# Minibinder variants against a DUF1572 domain-containing protein

The binder covered a mostly helical surface of its target, a DUF1572 domain-containing protein. One helix supplied most of this surface, with a hydrophobic stretch bordered by charged and polar side chains. Neighboring helices and a loop formed the rim. The binders described here were never made or assayed, and all structures and binding outcomes were computed.

Target sequence: MDIGKGYLECAIQNFKAMQKQGDQTLSQLSYEQISWKPHEEANSIAIIIKHLHGNMRSRWTDFLTTDGEKLERNRDGEFEGGYASKAEALIAWKVGWEYVFQALQLLTPQDLLKVVHIRGEAHSVMQAIERQIVHYSSHIGQVIYVGKLLKEKEWECLSIPKKQPNRYLQK

Starting binder sequence: MKLSEKEVAEKFKELAKKARKKAREGDEEAVRRIFDEMAEILEDNPEYYKKFAVRLNKKGEPVAVVEQNGEIVAYLDEEDEN

The two are predicted to dock like this:
């Protein structure tokens, strides 16, 4: 057991922790909440999921042997439309993470200093892994933050009985 | 549990179809359990880890596929080719 094995274990645990935090956030939110945009130019949680799935497919498919930016990647589609249900968003979330873990499962410590490319830019395997840890951690932070805003807003909505519509706290 | 290649393929075909049905019904917990079951099958049968997968079609629905070199080379349910 060496430093390379220890690194791979740490990297896998970081990705698993990110998935777990996202799972916990998503389990608390409705379809309407994951579709909500904090601002017209901000991403909803659903859009973040769609983007993560596209990125994960691009970076991790044939990770050691092809460029991390696939020519067939549809970036416009990552930010368009939505999901027909929360269950479909959850499926996209799960499938996205499977790309990540499927690639990592196949790595050995001897792979860590091999060279891969992302949009033609050379990275060691370790550098490519670290790049995605940073990128996904940022998106997980966004998901958690928006989820917390929604729970606070929902508490206010839930405390207003439907039979008493003039009790809104707007003023 | 160890399964043959044919048994894994059949399981993935059925689980992806069930996930699609449960997603249309809005049954999030069933979808979660189905994905957990697929993961368990691959953990118990790791030789198929990069061969069988679930991917999203253009409608965002789960489809069971056979992949080779990152490309889908077959759909386990032929109806999913469309």
């Amino acid at each position: 057991m060496d430093i390379g094995k220890g690194y791979l274990e740490c990297a896998i645990q970081n990705f698993k922790a990110m998935q777990k935090q996202g799972d916990q956030t998503l389990s608390q939110l409705s379809y309407e909440q994951i579709s909500w945009k904090p601002h017209e130019e901000a991403n909803s949680i659903a859009i973040i999921i769609k983007h993560l799935h596209g990125n994960m497919r691009s970076r991790w498919t044939d990770f050691l042997t092809t460029d991390g930016e696939k020519l067939e990647r549809n970036r416009d589609g990552e930010f368009e439309g939505g999901y027909a249900s929360k269950a479909e968003a959850l499926i996209a979330w799960k499938v996205g993470w499977e790309y990540v873990f499927q690639a990592l499962q196949l790595l050995t410590p001897q792979d860590l200093l091999k060279v891969v490319h992302i949009r033609g830019e050379a990275h060691s395997v370790m550098q490519a892994i670290e790049r995605q840890i940073v990128h996904y951690s940022s998106h997980i932070g966004q998901v958690i933050y928006v989820g917390k805003l929604l729970k606070e807003k929902e508490w206010e909505c839930l405390s207003i009985p439907k039979k008493q519509p003039n009790r809104y706290l707007q003023k | 549990m160890k399964l043959s290649e044919k048994e894994v393929a059949e399981k993935f075909k059925e689980l992806a179809k069930k996930a699609r049905k449960k997603a249309r019904e809005g049954d999030e917990e069933a979808v979660r359990r189905i994905f957990d079951e697929m993961a368990e099958i691959l953990e118990d049968n790791p030789e198929y880890y990069k061969k069988f997968a679930v991917r999203l079609n253009k409608k965002g629905e789960p489809v069971a596929v056979v992949e080779q070199n990152g490309e889908i080379v077959a759909y386990l349910d032929e109806e999913d080719e469309n």

The site ran along the target helix from Lys86 to Leu106. In the starting model, the binder's first two helices covered the part around target Ala87, Ile91 and Lys94, while its third helix met target Gln102, Gln105 and Leu106. The binder's first strand lay against target His53, Ala92, Val95 and Tyr99, and a binder loop reached target Asp62. This design served as the first lead, and each variant was built on the current lead and compared with it.

1. A39E replaced an alanine in the binder's second helix that had no consistent contact with the target. Binding dropped sharply in the model, and the variant could not be placed on the target with confidence. A longer, negatively charged side chain may have been poorly tolerated in this part of the binder, but the contacts did not explain the loss.

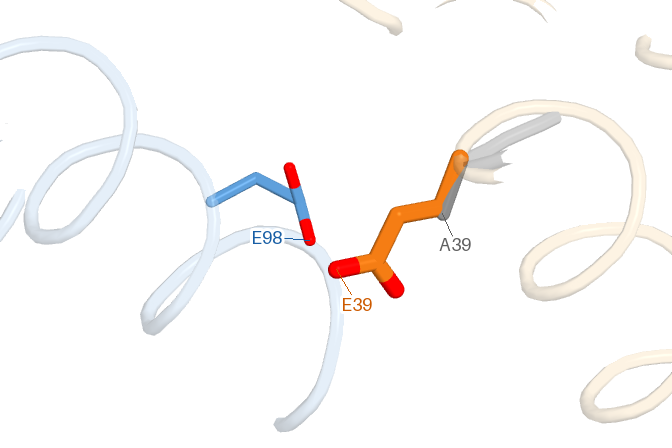
A39E overlaid on the earlier design's pose near target Glu98, with the old side chain in gray, the new one in orange and target residues in blue. Only one of the repeated predictions is pictured each time, with dashes for its possible hydrogen bonds; the text follows the consensus of the predictions, so the two can differ.

2. R55E reversed the charge of a residue in the binder's first strand, where the arginine lay against target Tyr99 and hydrogen-bonded to target Gln102. The substitution made predicted binding much weaker. No reliable bound arrangement emerged. Glutamate is shorter than arginine and lacks its hydrogen-bond donors, so it probably could not maintain the same interactions. The starting design remained the current lead.

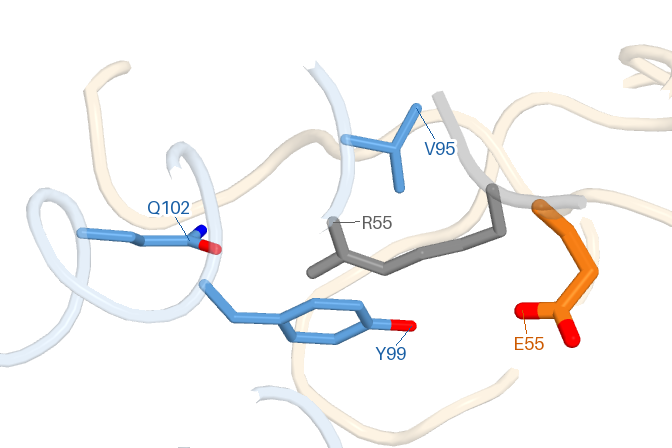
R55E overlaid on the earlier design's pose, with target Val95, Tyr99 and Gln102.

3. A19L enlarged a residue in the binder's first helix that had only grazed target Ile91. For predicted binding, the substitution was beneficial, and this variant became the current lead. Leu19 rested against Ile91, probably filling hydrophobic space that a methyl group could not reach. Elsewhere, binder Lys50 gained contact with target Gln105, including a hydrogen bond to its backbone, while binder Tyr49 lost contact with target Gln102.

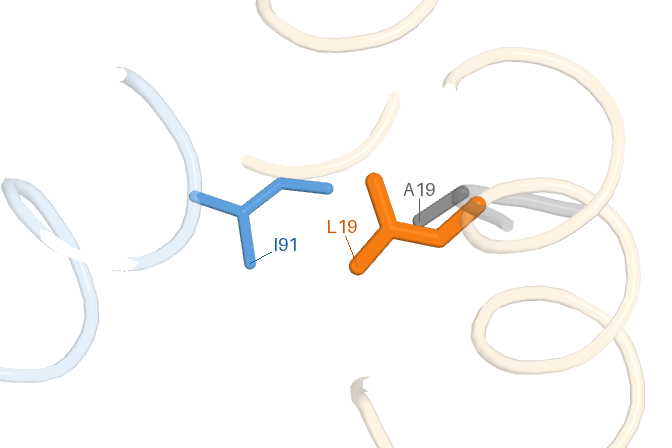
A19L beside target Ile91.

4. V31F put an aromatic ring in the binder's second helix, in place of a valine that touched target Ile91. Modelled binding fell steeply, and the binder's position on the target became uncertain. The valine already reached the target surface, so a large, rigid ring may have needed more room than the interface allowed.

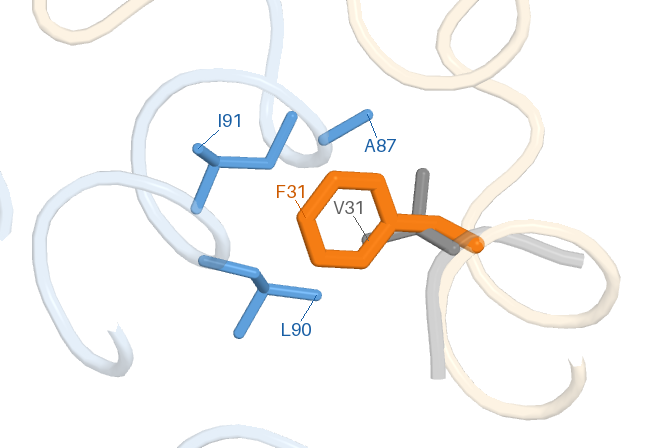
V31F overlaid on the earlier design's pose, with target Ala87, Leu90 and Ile91.

5. L19F exchanged the leucine in the binder's first helix, which sat against target Ile91, for phenylalanine. This made computed binding far weaker, and Leu19 was kept. The model gave no trustworthy placement for the variant. Since leucine had outperformed both alanine and phenylalanine, the position seemed to need enough length to reach Ile91 without the width of a ring.

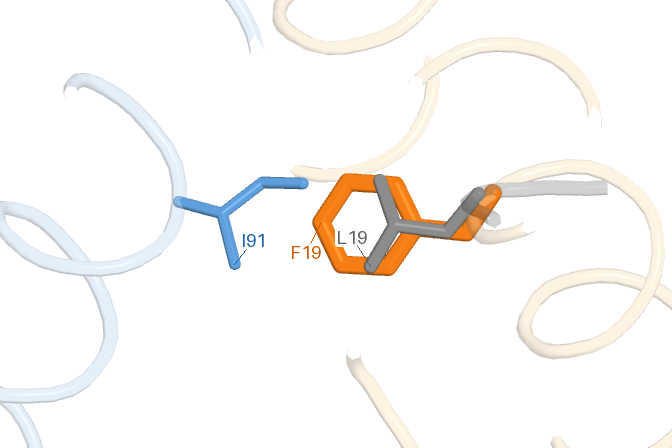
L19F beside target Ile91.

6. R32F replaced an arginine in the binder's second helix that made no persistent contact with the target. The effect on predicted binding was favorable, and the current lead became A19L+R32F. Phe32 lay against target Asp23, Leu90 and Lys94, although binder Lys50 lost its contact and hydrogen bond with target Gln105. The ring probably extended the hydrophobic interface over Leu90 and the aliphatic part of Lys94. Removing a positive charge near that lysine may also have helped.

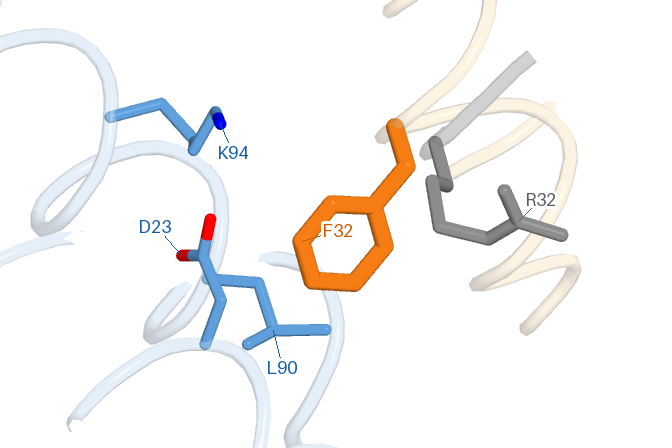
R32F among target Asp23, Leu90 and Lys94.

7. A39E was tried again, now on A19L+R32F, where the second-helix alanine still had no regular target contact. Binding declined steeply, according to the model. Glu39 did not engage the target either, but contacts shifted elsewhere. Binder Arg55 lost its interactions with target Tyr99 and Gln102, and binder Glu61 came close to the like-charged target Glu88. The backbone of binder Phe52 gained a hydrogen bond to Gln102, and binder Leu56 reached target Ile91. These shifts suggested an indirect effect, perhaps through a disturbance of the binder's own packing.

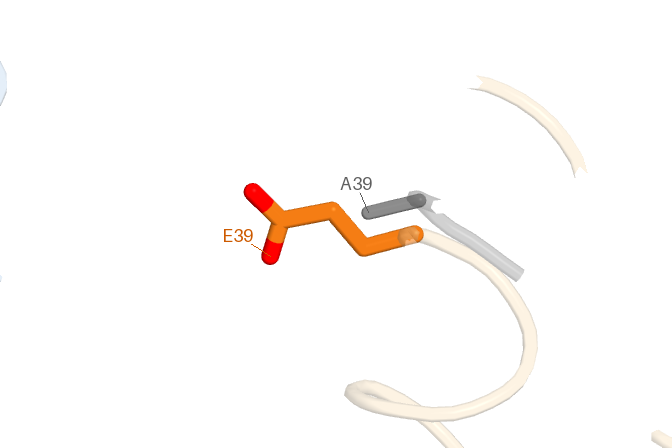
A39E in close-up, with no target residue near enough to be drawn.

8. A23T introduced a branched, polar side chain into the binder's first helix, where the alanine brushed target Ala87 and Ile91. It made predicted binding much weaker, and no dependable model of the complex resulted. Threonine may have been too bulky at this point of approach, or its hydroxyl unsuited to the nonpolar neighbors. It also favors a helix less than alanine does.

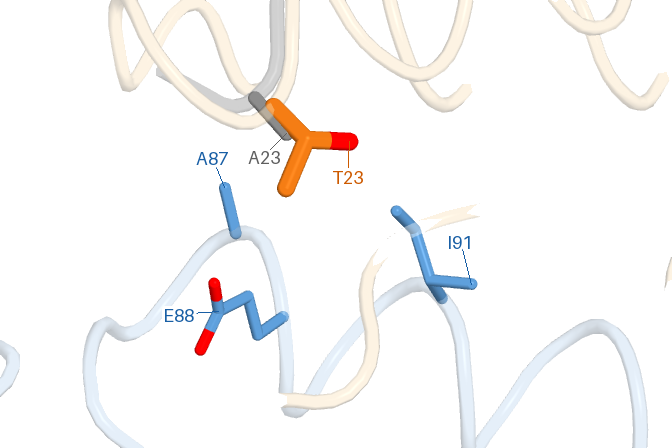
A23T with target Ala87, Glu88 and Ile91.

9. R55V placed a short hydrophobic residue in the binder's first strand, removing the arginine that contacted target Tyr99 and Gln102. As far as computed binding went, the substitution was highly detrimental. The bound arrangement was left unresolved. Valine generally suits a strand, but it probably lacked the reach to cover Tyr99, and its side chain could offer no hydrogen bond to Gln102.

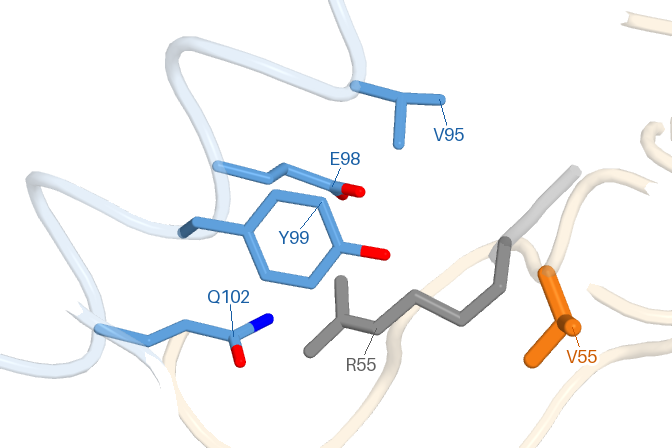
R55V with target Val95, Glu98, Tyr99 and Gln102.

10. R55W put a large aromatic residue at the same binder position, again replacing the arginine that engaged target Tyr99 and Gln102. Predicted binding dropped by a wide margin. Trp55 kept contact with Tyr99 and reached target Arg57 and Thr61, but made no hydrogen bond to Gln102. The backbone of binder Leu56 formed a hydrogen bond to target Arg57, and binder Lys50 regained its interactions with target Gln105. These additions did not compensate. Taken with the glutamate and valine variants, the result suggested that arginine mattered because it could lie along Tyr99 and bond to Gln102 at once.

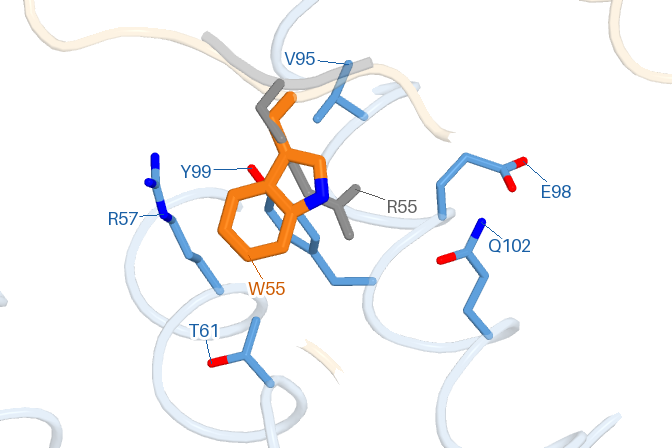
R55W with target Arg57, Thr61, Val95, Glu98, Tyr99 and Gln102.

11. K50M removed the charge from a residue in the binder's third helix that leaned on target Leu106. It made modelled binding far weaker, with no well-defined position for the binder. Methionine would ordinarily suit a leucine neighbor, so that contact did not account for the result. The lysine's amino group may have mattered, although its hydrogen bond to target Gln105 was absent from the current lead.

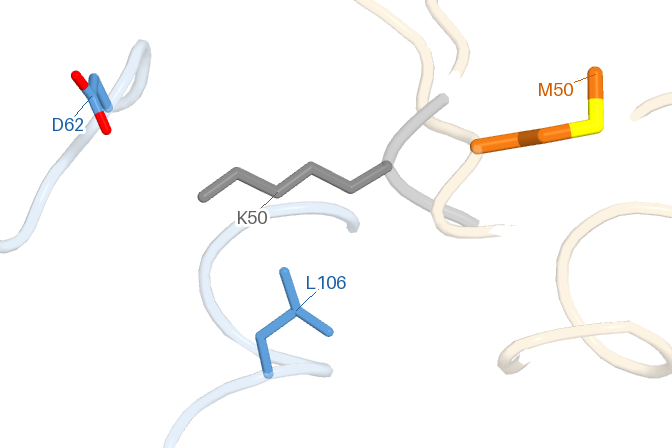
K50M overlaid on the earlier design's pose, with target Asp62 and Leu106.

12. L19F was repeated with binder Phe32 now present, replacing the first-helix leucine that touched target Ile91. For predicted binding, it was again strongly detrimental, and again the complex could not be modelled reliably. The same outcome in both backgrounds supported the inference that an aromatic ring fitted poorly at position 19.

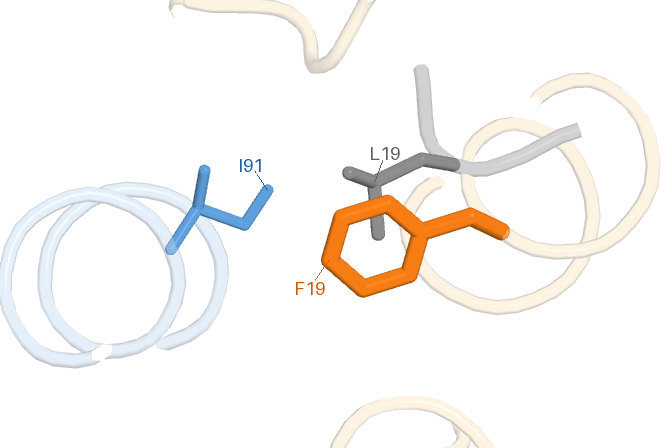
L19F next to target Ile91.

13. F35M substituted a flexible side chain for a ring in the binder's second helix that contacted target Ile91, Lys94 and Val95. Binding fell sharply in the prediction. Met35 retained only the contact with Lys94. Binder Asp36 gained a salt bridge to that lysine, and the backbone of binder Tyr49 hydrogen-bonded to target Gln102. These polar additions apparently could not replace the ring's hydrophobic coverage of Ile91 and Val95.

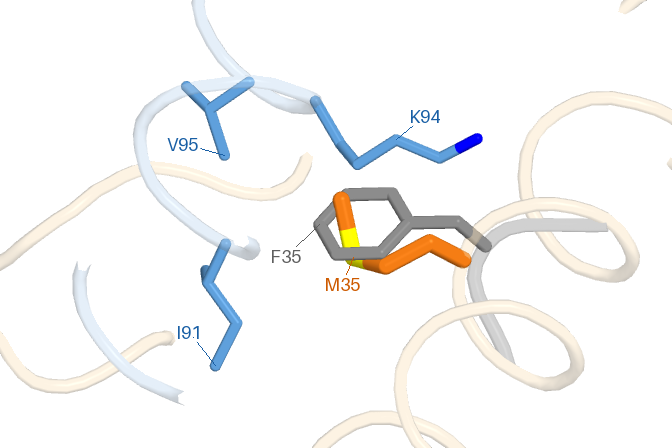
F35M with target Ile91, Lys94 and Val95.

14. V31I added one carbon to the valine in the binder's second helix that rested on target Ile91. This made predicted binding stronger, and the current lead became A19L+V31I+R32F. Ile31 kept the Ile91 contact and also reached target Ala87. Given the poor result with phenylalanine here, the likely explanation was a small gap that accepted a slightly longer branched side chain but not a ring.

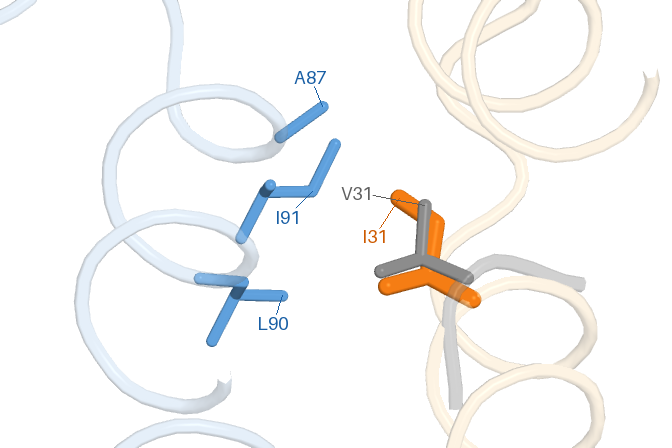
V31I with target Ala87, Leu90 and Ile91.

15. G70R added a long, positively charged side chain to a binder loop, where the glycine backbone hydrogen-bonded to target Asp62. The effect on computed binding was very unfavorable, so Gly70 stayed. Arg70 touched target Thr61 and Asp62 and formed a salt bridge with the latter, but the backbone hydrogen bond was gone. Glycine can adopt backbone angles that strain other residues, and the loop may have depended on that freedom more than it gained from a charge pair.

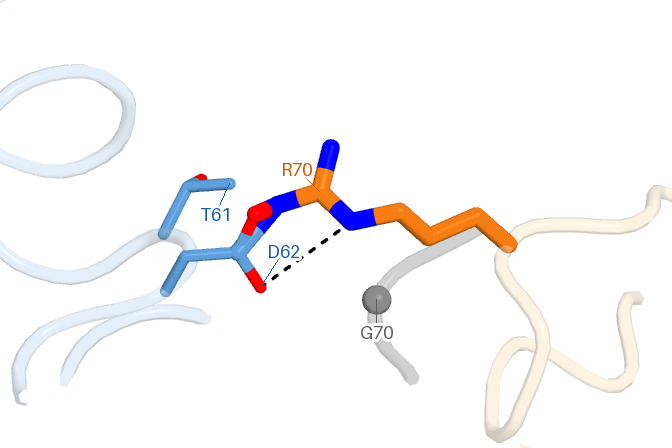
G70R with target Thr61 and Asp62, showing the earlier binder overlaid on the variant's pose.

16. F35Y added a hydroxyl to the ring in the binder's second helix that covered target Ile91, Lys94 and Val95. Modelled binding dropped steeply, and Phe35 was retained. The variant had no convincing placement on the target. The hydroxyl may have crowded the patch or been buried without a hydrogen-bond partner. Together with the methionine variant, this pointed to a need for a broad, entirely nonpolar ring.

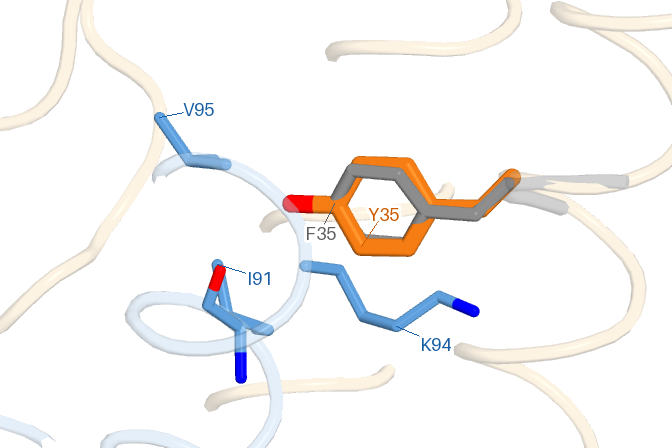
F35Y overlaid on the earlier design's pose, with target Ile91, Lys94 and Val95.

The best design overall was A19L+V31I+R32F. It ranked far above the starting design in predicted binding, and its interface was modelled with confidence.

Final binder sequence: MKLSEKEVAEKFKELAKKLRKKAREGDEEAIFRIFDEMAEILEDNPEYYKKFAVRLNKKGEPVAVVEQNGEIVAYLDEEDEN

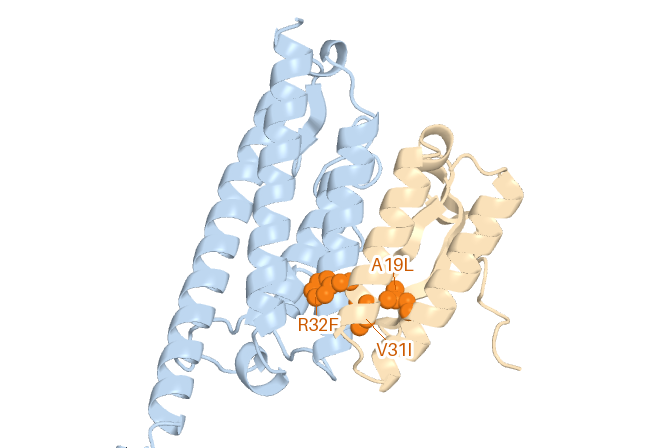
The whole final complex, with the target in pale blue, the binder in pale orange and the side chains changed by A19L+V31I+R32F as orange spheres.

The predictions favored a closely fitted hydrophobic cluster around target Ile91, formed by binder Leu19, Ile31, Phe35 and Pro62. Medium-sized aliphatic side chains did best at binder positions 19 and 31. Phenylalanine was preferred at position 35 and at position 32, where it extended the interface to target Asp23, Leu90 and Lys94. Beyond this cluster, the models favored binder Arg55 against target Tyr99 and Gln102, binder Lys50 beside target Leu106, and binder Gly70 with its backbone bonded to target Asp62. The final interface also included a salt bridge from binder Glu28 to target Lys86, binder Tyr49 against target Gln105, and binder Leu56 against target His53, Ala92 and Val95. Those binder residues, like Pro62, were never varied, so their preferences remained unknown.

On the binder, the predictions disfavored phenylalanine at 19 or 31, threonine for the small Ala23, methionine or tyrosine at 35, and glutamate at 39, even though that position made no consistent target contact. They also disfavored every replacement tried for Lys50, Arg55 and Gly70. Predicted binding improved when a nonpolar side chain added contact around the existing cluster, and it fell when new contacts came at the cost of the hydrogen bonds from Arg55 or Gly70 or the hydrophobic coverage of Phe35.